# Nanobody variants against a Porphyromonas DUF4286 domain-containing protein

Target sequence: MKGYLYNVTISGDRSCSDDLLYYVEHRLFPAWSEREGWSAAKLLRIPTPVEDGVSVALQFELASPALLEGFELIEDPLVTRVLELYGERVGFFPTLMEIIGR

Starting nanobody, numbered sequentially along the chain: QLQLVESGGGLVQAGGSLRLSCTASGRTIAMGWFRQGPGKEREFVARIIVVGGSTYYADSVKGRFTISRDNAKNTLYLQMNSLKSEDTAVYYCAAAPLRLNEFRGRFDSWGKGTRVTVSS

Predicted starting complex, target first:
């Protein structure tokens, strides 16, 4: 098997879209990209109407699900900072997938 | 479905104290208190972020109210001291639930409320 893809989609409403994108691009994504075993980092914007806000996907390839042991999304200080700043205007959607084809 | 059950409301004289409790049926990422006084809109009182325990208070209650949480009991508290007649309201527990494959910062789960009456 070819490994795993860990995807976290983060959504924000229109009122915080620019601030959220800036934070994700300059703080959250760089920090997660430096985690040991988290490779092939991609930061993607999901095309949505501007009036619906923003959705971005942070993607990392993992050799094993074991690389997520001890990582809990809601305990990450950078994630809790987003909740403190933007509160009800943001959502987090983690998905772990096995890569079964190209 | 996340369920929130408040208790601890009652009648108290001005200057007195009460402690409200709220037990959640499942995991949460944030919990808070809102209140609705007679003829008024529901207003924010205080909230706590479960991880790390960061708190935030409405200006009208700073220094008099303390929000806290017992993680083991999954129970939120509001210690209300130096109560004033303007604190009379139905107090609502609110939560942002932790779901299996998502969470949002939005308070979208609510209790039925507990009445606090402050007599002069």

All structures and binding outcomes here are computed predictions, not measurements.

## The binder's CDR3 loop and its surroundings

Problem: Binder Asn101 grazes target Phe93 and Pro94, and binder Glu102 rests against Phe93. What's the verdict on Asn101→Gly/Glu102→Phe?

Solution: Unfavourable, with weaker predicted binding. The variant has no reliable pose, so contacts cannot explain why.

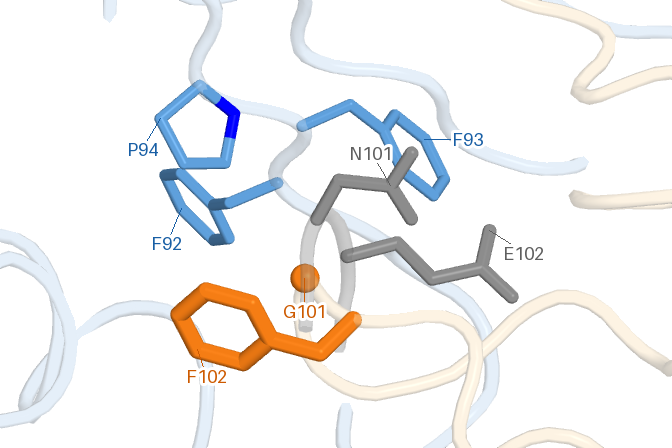
Asn101→Gly/Glu102→Phe near target Phe92, Phe93 and Pro94, with old side chains gray, new ones orange and target residues blue. Each close-up shows one of several predicted models, with close polar atoms joined by dashes; the description keeps to bonds found in a majority of the models.

Problem: Binder Phe103 sits against target Leu73, Ile74, Val79, Leu83 and Phe92, sharing a backbone hydrogen bond with Phe92. Binder Arg104 touches target Gly91 and Phe93, and binder Arg106 touches target Glu88. Evaluate the effect of Phe103→Glu/Arg104→Lys/Arg106→Tyr on affinity.

Solution: Predicted affinity decreases, and the pose is uncertain. Placing glutamate's charge in a hydrophobic patch is plausibly costly, though all three edits may contribute.

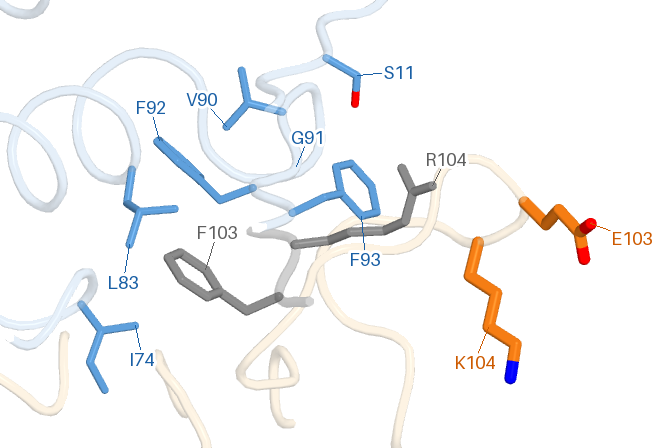
Phe103→Glu/Arg104→Lys, overlaid on the earlier pose, near target Ile74, Leu83, Phe92 and Phe93.

Problem: Binder Ala30 has no stable contact, Ile49 skims target Leu83 and Glu84, and binder Phe103 occupies the hydrophobic patch. Is the effect of Ala30→Thr/Ile49→Phe/Phe103→Leu on affinity positive, negative or null?

Solution: Positive in the prediction, making this the running best. Thr30 stays uninvolved, while Phe49 presses against target Leu83 and Glu84. Binder Leu103 keeps the backbone bond and touches target Leu73, Ile74 and Leu83. Binder Ile29, Val51 and Ser54 lose some packing. The larger residue at 49 may compensate, but no edit is isolated.

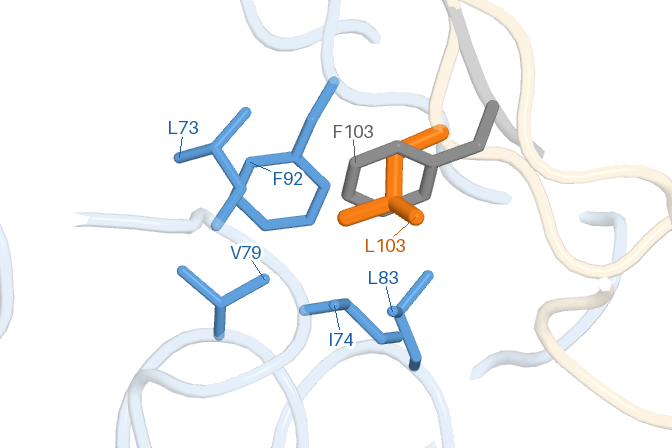
Phe103→Leu among target Leu73, Ile74, Val79, Leu83 and Phe92.

Problem: Binder Arg27 forms a salt bridge with target Glu72, and binder Arg104 lies against target Gly91. Label Arg27→Tyr/Arg104→Gly as gain, loss or neutral for binding.

Solution: A large predicted loss, with no dependable pose. Tyrosine cannot preserve the charge pair, and glycine may loosen the loop.

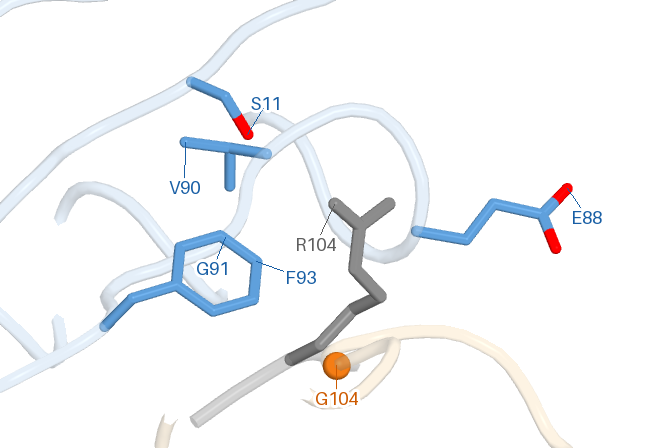
Arg104→Gly, overlaid on the earlier pose, near target Val90, Gly91 and Phe93.

Problem: Binder Arg104 touches target Gly91. What does Arg104→Thr alone do to binding?

Solution: Nothing notable; predicted binding holds steady, and Arg104 stays. Threonine hydrogen-bonds to the backbone of target Val90, perhaps offsetting the lost packing.

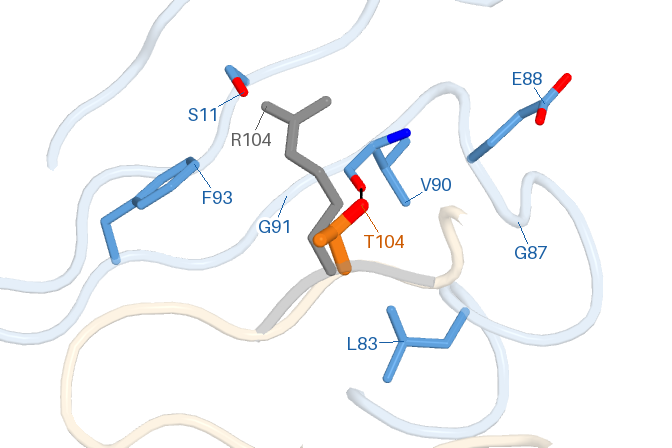
Arg104→Thr near target Glu88, Val90 and Gly91.

Problem: Binder Asn101 brushes target Phe92 to Pro94, binder Leu103 sits in the hydrophobic patch, and its neighbour Arg104 meets target Gly91. What's the verdict on Asn101→Val/Leu103→Met/Arg104→His?

Solution: Unfavourable, with much weaker predicted binding. No trustworthy pose emerges, leaving the cause unclear, but keeping position 103 hydrophobic is evidently no guarantee.

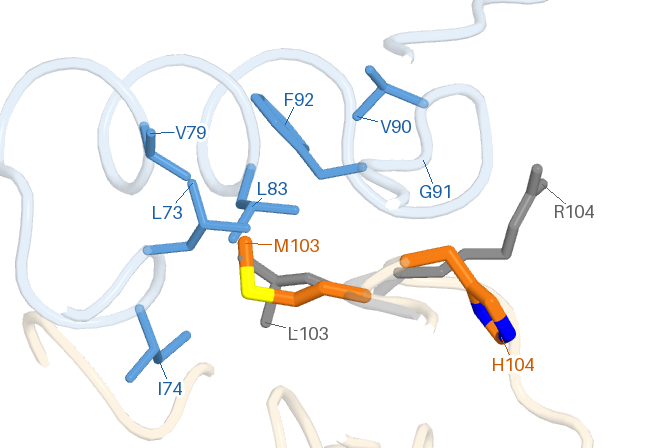
Leu103→Met/Arg104→His near target Leu73, Ile74, Gly91 and Phe92.

## Around target Glu84 and Phe93

Problem: Binder Gly52 makes no lasting contact with the target. Evaluate the effect of Gly52→Thr on affinity.

Solution: Computed affinity increases, and the edit is carried forward. Thr52 lies against target Glu84 and hydrogen-bonds to it. A hydroxyl is a good partner for a carboxylate, which probably explains the gain.

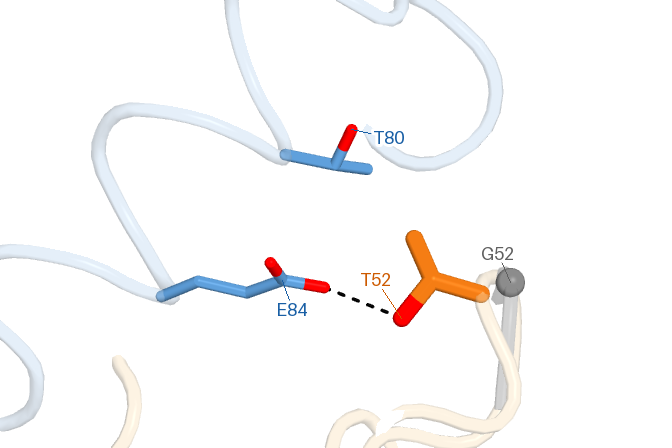
Gly52→Thr beside target Thr80 and Glu84.

Problem: Binder Phe49 contacts target Leu83 and Glu84, binder Val51 contacts target Ile74 and Thr80, and binder Arg106 contacts target Glu88. Is the effect of Phe49→Val/Val51→Pro/Arg106→Pro positive, negative or null?

Solution: Strongly negative for predicted affinity. The binder cannot be placed with confidence. Valine's shorter reach or the prolines' backbone constraints could be responsible.

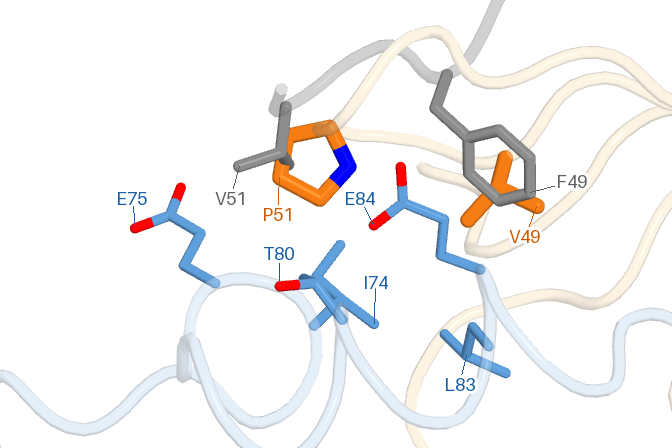
Phe49→Val/Val51→Pro near target Ile74, Thr80, Leu83 and Glu84.

Problem: Binder Glu102 leans on target Phe93. Is Glu102→Gly a gain, a loss or neutral?

Solution: A loss in modelled binding. Glycine only skims target Phe92 to Pro94, although binder Arg104 now reaches Phe93. Glutamate's side-chain carbons probably provide useful packing against the ring, and glycine may also add too much flexibility.

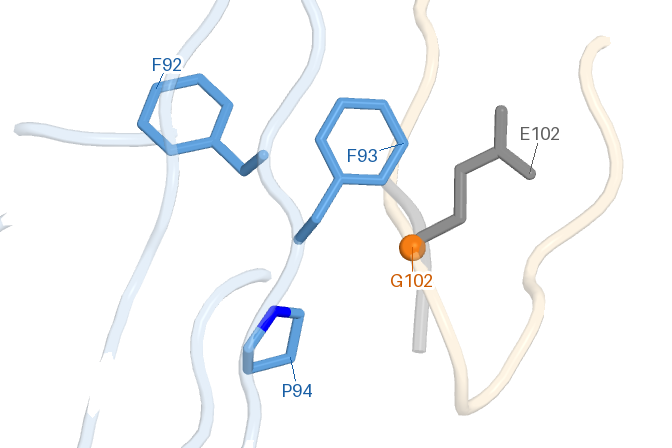
Glu102→Gly beside target Phe92, Phe93 and Pro94.

Problem: Binder Arg47 just reaches target Glu84, and binder Leu100 grazes target Pro94. What does Arg47→Gln/Leu100→Pro do to binding?

Solution: It strengthens predicted binding, and both edits join the running best. Gln47 makes no steady contact and Pro100 remains marginal. Elsewhere, binder Val51 gains packing with target Glu75, while binder Tyr56 and Arg104 gain hydrogen bonds to target Glu84 and Ser11, respectively. The benefit seems indirect, perhaps through loop shape, and could come from either edit.

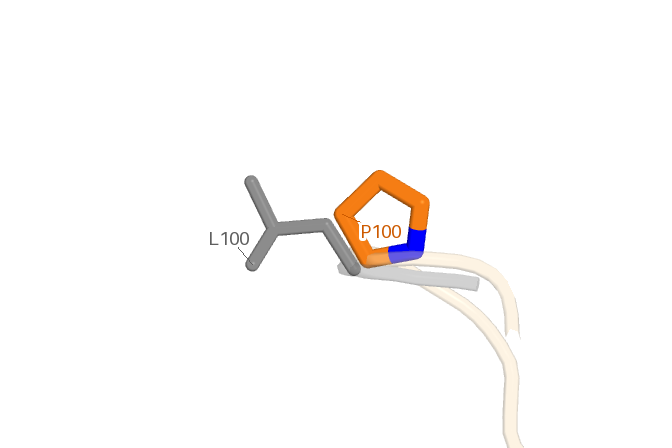
Leu100→Pro, with no target residue close enough to be drawn.

Problem: Binder Thr52 now touches target Thr80 and hydrogen-bonds to target Glu84. What's the verdict on Thr52→Ser?

Solution: Neutral. Predicted binding is about the same, and Thr52 stays. Serine loses the Thr80 contact but keeps the hydrogen bond, suggesting that the hydroxyl matters more than the methyl group.

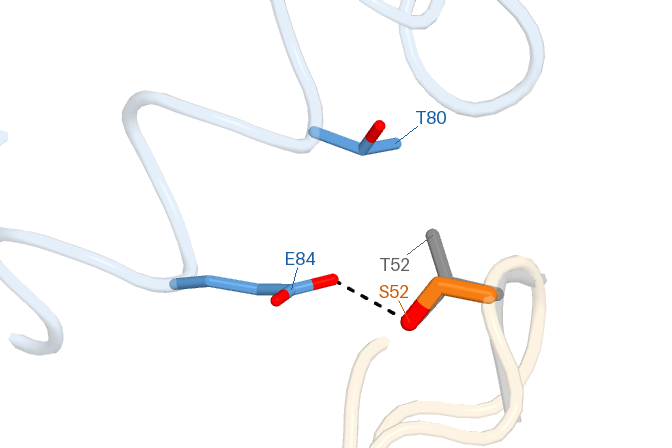
Thr52→Ser beside target Thr80 and Glu84.

## The target's Gly87–Glu88 loop and adjoining strand

Problem: Binder Gly105 only brushes target Leu83, Gly87, Glu88 and Val90. Evaluate the effect of Gly105→Ala on affinity.

Solution: Predicted affinity increases, giving a new running best. Ala105 nestles against target Gly87 and shares a backbone hydrogen bond with Glu88, although binder Arg104 loses its bond to target Ser11. The methyl group may fill a small gap while steadying the backbone.

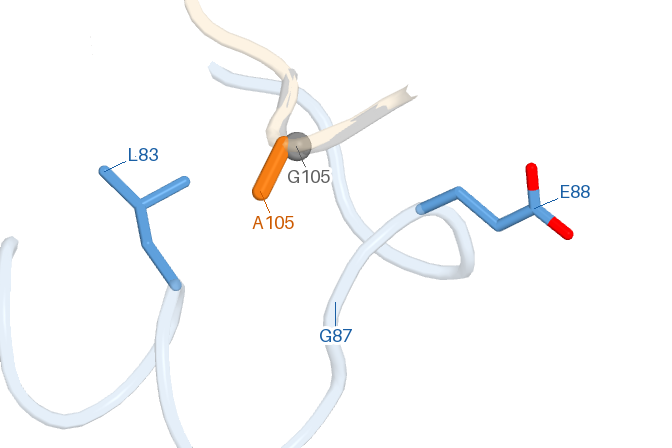
Gly105→Ala beside target Leu83, Gly87 and Glu88.

Problem: Binder Phe49 rests on target Leu83 and Glu84. Binder Arg104 now touches target Glu88, Val90 and Gly91 and hydrogen-bonds to the Glu88 backbone, while binder Arg106 also touches Glu88. Is the effect of Phe49→Ile/Arg104→Asn/Arg106→Phe positive, negative or null?

Solution: Strongly negative for computed affinity. Ile49 keeps only target Glu84, Asn104 makes glancing contacts without the hydrogen bond, and Phe106 still meets target Glu88. Elsewhere in the binder, Tyr56 loses its hydrogen bond, Thr52 loses packing, Val51 shifts from target Glu75 to Thr80, and binder Leu103 gains packing. The losses probably outweigh the gains, with no single edit clearly responsible.

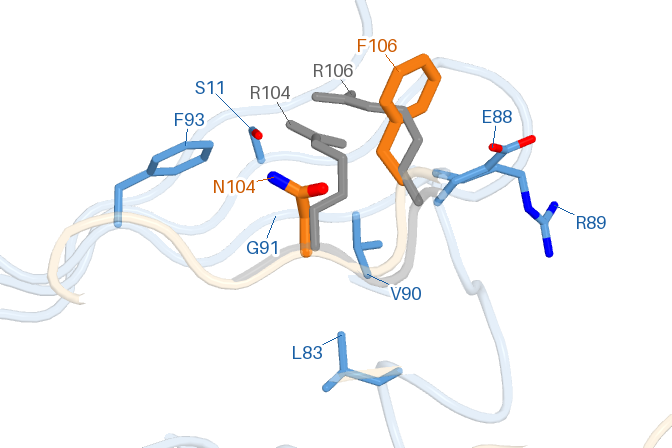
Arg104→Asn/Arg106→Phe near target Glu88, Arg89, Val90 and Gly91.

Problem: Binder Asn101 lies at the fringe of target Phe92, Phe93 and Pro94. Label Asn101→Tyr as gain, loss or neutral.

Solution: Neutral in the prediction, so Asn101 stays. Tyrosine touches the same residues just as lightly, so its ring apparently finds little to pack against.

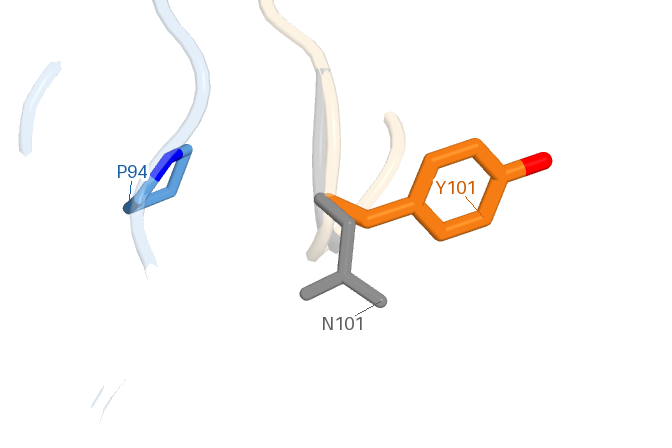
Asn101→Tyr near target Pro94.

Problem: Binder Arg27 pairs with target Glu72, binder Pro100 grazes target Pro94, and binder Ala105 engages target Gly87 and Glu88. What does Arg27→Ser/Pro100→Glu/Ala105→Met do to binding?

Solution: It greatly weakens predicted binding. Ser27 loses the salt bridge, and Glu100 stays peripheral. Met105 touches target Leu83 and Gly87 but lacks the backbone bond. Binder Tyr56 and Arg104 lose hydrogen bonds, and binder Leu98 leaves target Ile74. The missing charge pair and crowding at 105 are both plausible causes.

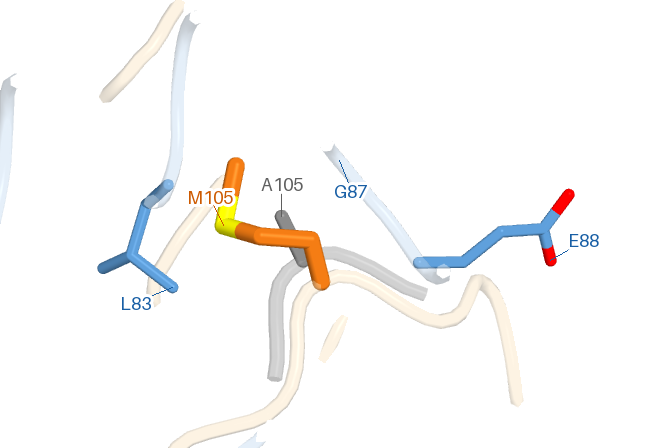
Ala105→Met beside target Leu83, Gly87 and Glu88.

Problem: Binder Asn101 skims target Phe92 to Pro94, while binder Ala105 touches target Gly87 and bonds to the Glu88 backbone. What's the verdict on Asn101→Gly/Ala105→Phe?

Solution: Unfavourable, with far weaker modelled binding. Gly101 remains marginal. Phe105 keeps alanine's contacts and, along with binder Leu103, gains target Leu83. However, binder Leu98 loses target Ile74, and binder Arg104 loses its hold on target Glu88. Bulk at 105 may displace the loop, though glycine at 101 could contribute.

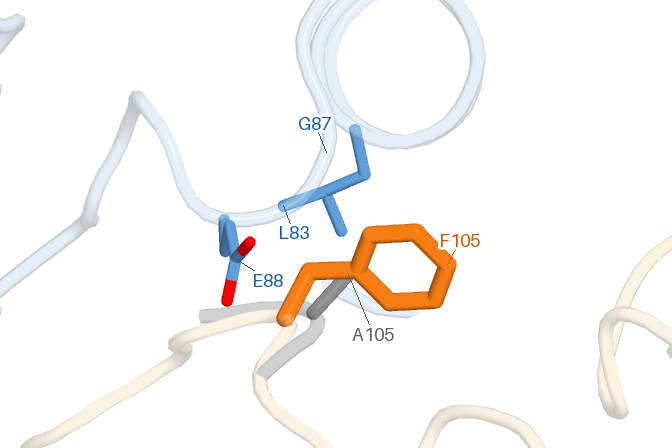
Ala105→Phe beside target Leu83, Gly87 and Glu88.

## The whole interface

The overall best design carries Ala30→Thr/Arg47→Gln/Ile49→Phe/Gly52→Thr/Leu100→Pro/Phe103→Leu/Gly105→Ala. It has a confidently modelled interface and is predicted to bind far better than the start.

Its sequence: QLQLVESGGGLVQAGGSLRLSCTASGRTITMGWFRQGPGKEREFVAQIFVVTGSTYYADSVKGRFTISRDNAKNTLYLQMNSLKSEDTAVYYCAAAPLRPNELRARFDSWGKGTRVTVSS

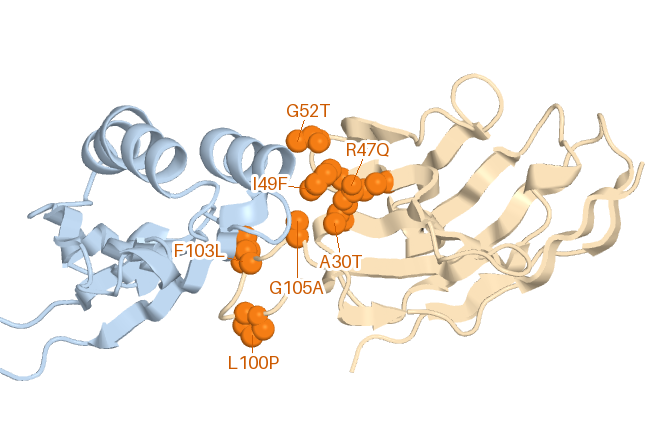
The whole complex, with the target pale blue, the binder pale orange and side chains that differ from the start as orange spheres.

The predictions favour hydrophobic cover for target Leu73, Ile74 and Leu83, supplied by binder Ile29, Phe49, Val51, Leu98 and Leu103. They also favour hydroxyls around target Glu84: threonine or serine at binder position 52, alongside Ser54 and Tyr56.

In CDR3, the favoured arrangement keeps Glu102 against target Phe93 and a small alanine at 105, with backbone bonds from binder 103 and 105 to target Phe92 and Glu88. Binder Arg104 and Arg106 also meet Glu88, while binder Arg27 pairs with target Glu72. Tyrosine at binder 101 and threonine at 104 are each tolerated where tried.

The predictions disfavour glycine at binder 102. On the less certain evidence of combined edits, they also argue against replacing Arg27, shrinking Phe49, or placing a charge at 103, proline at 51 or 106, or a bulky side chain at 105.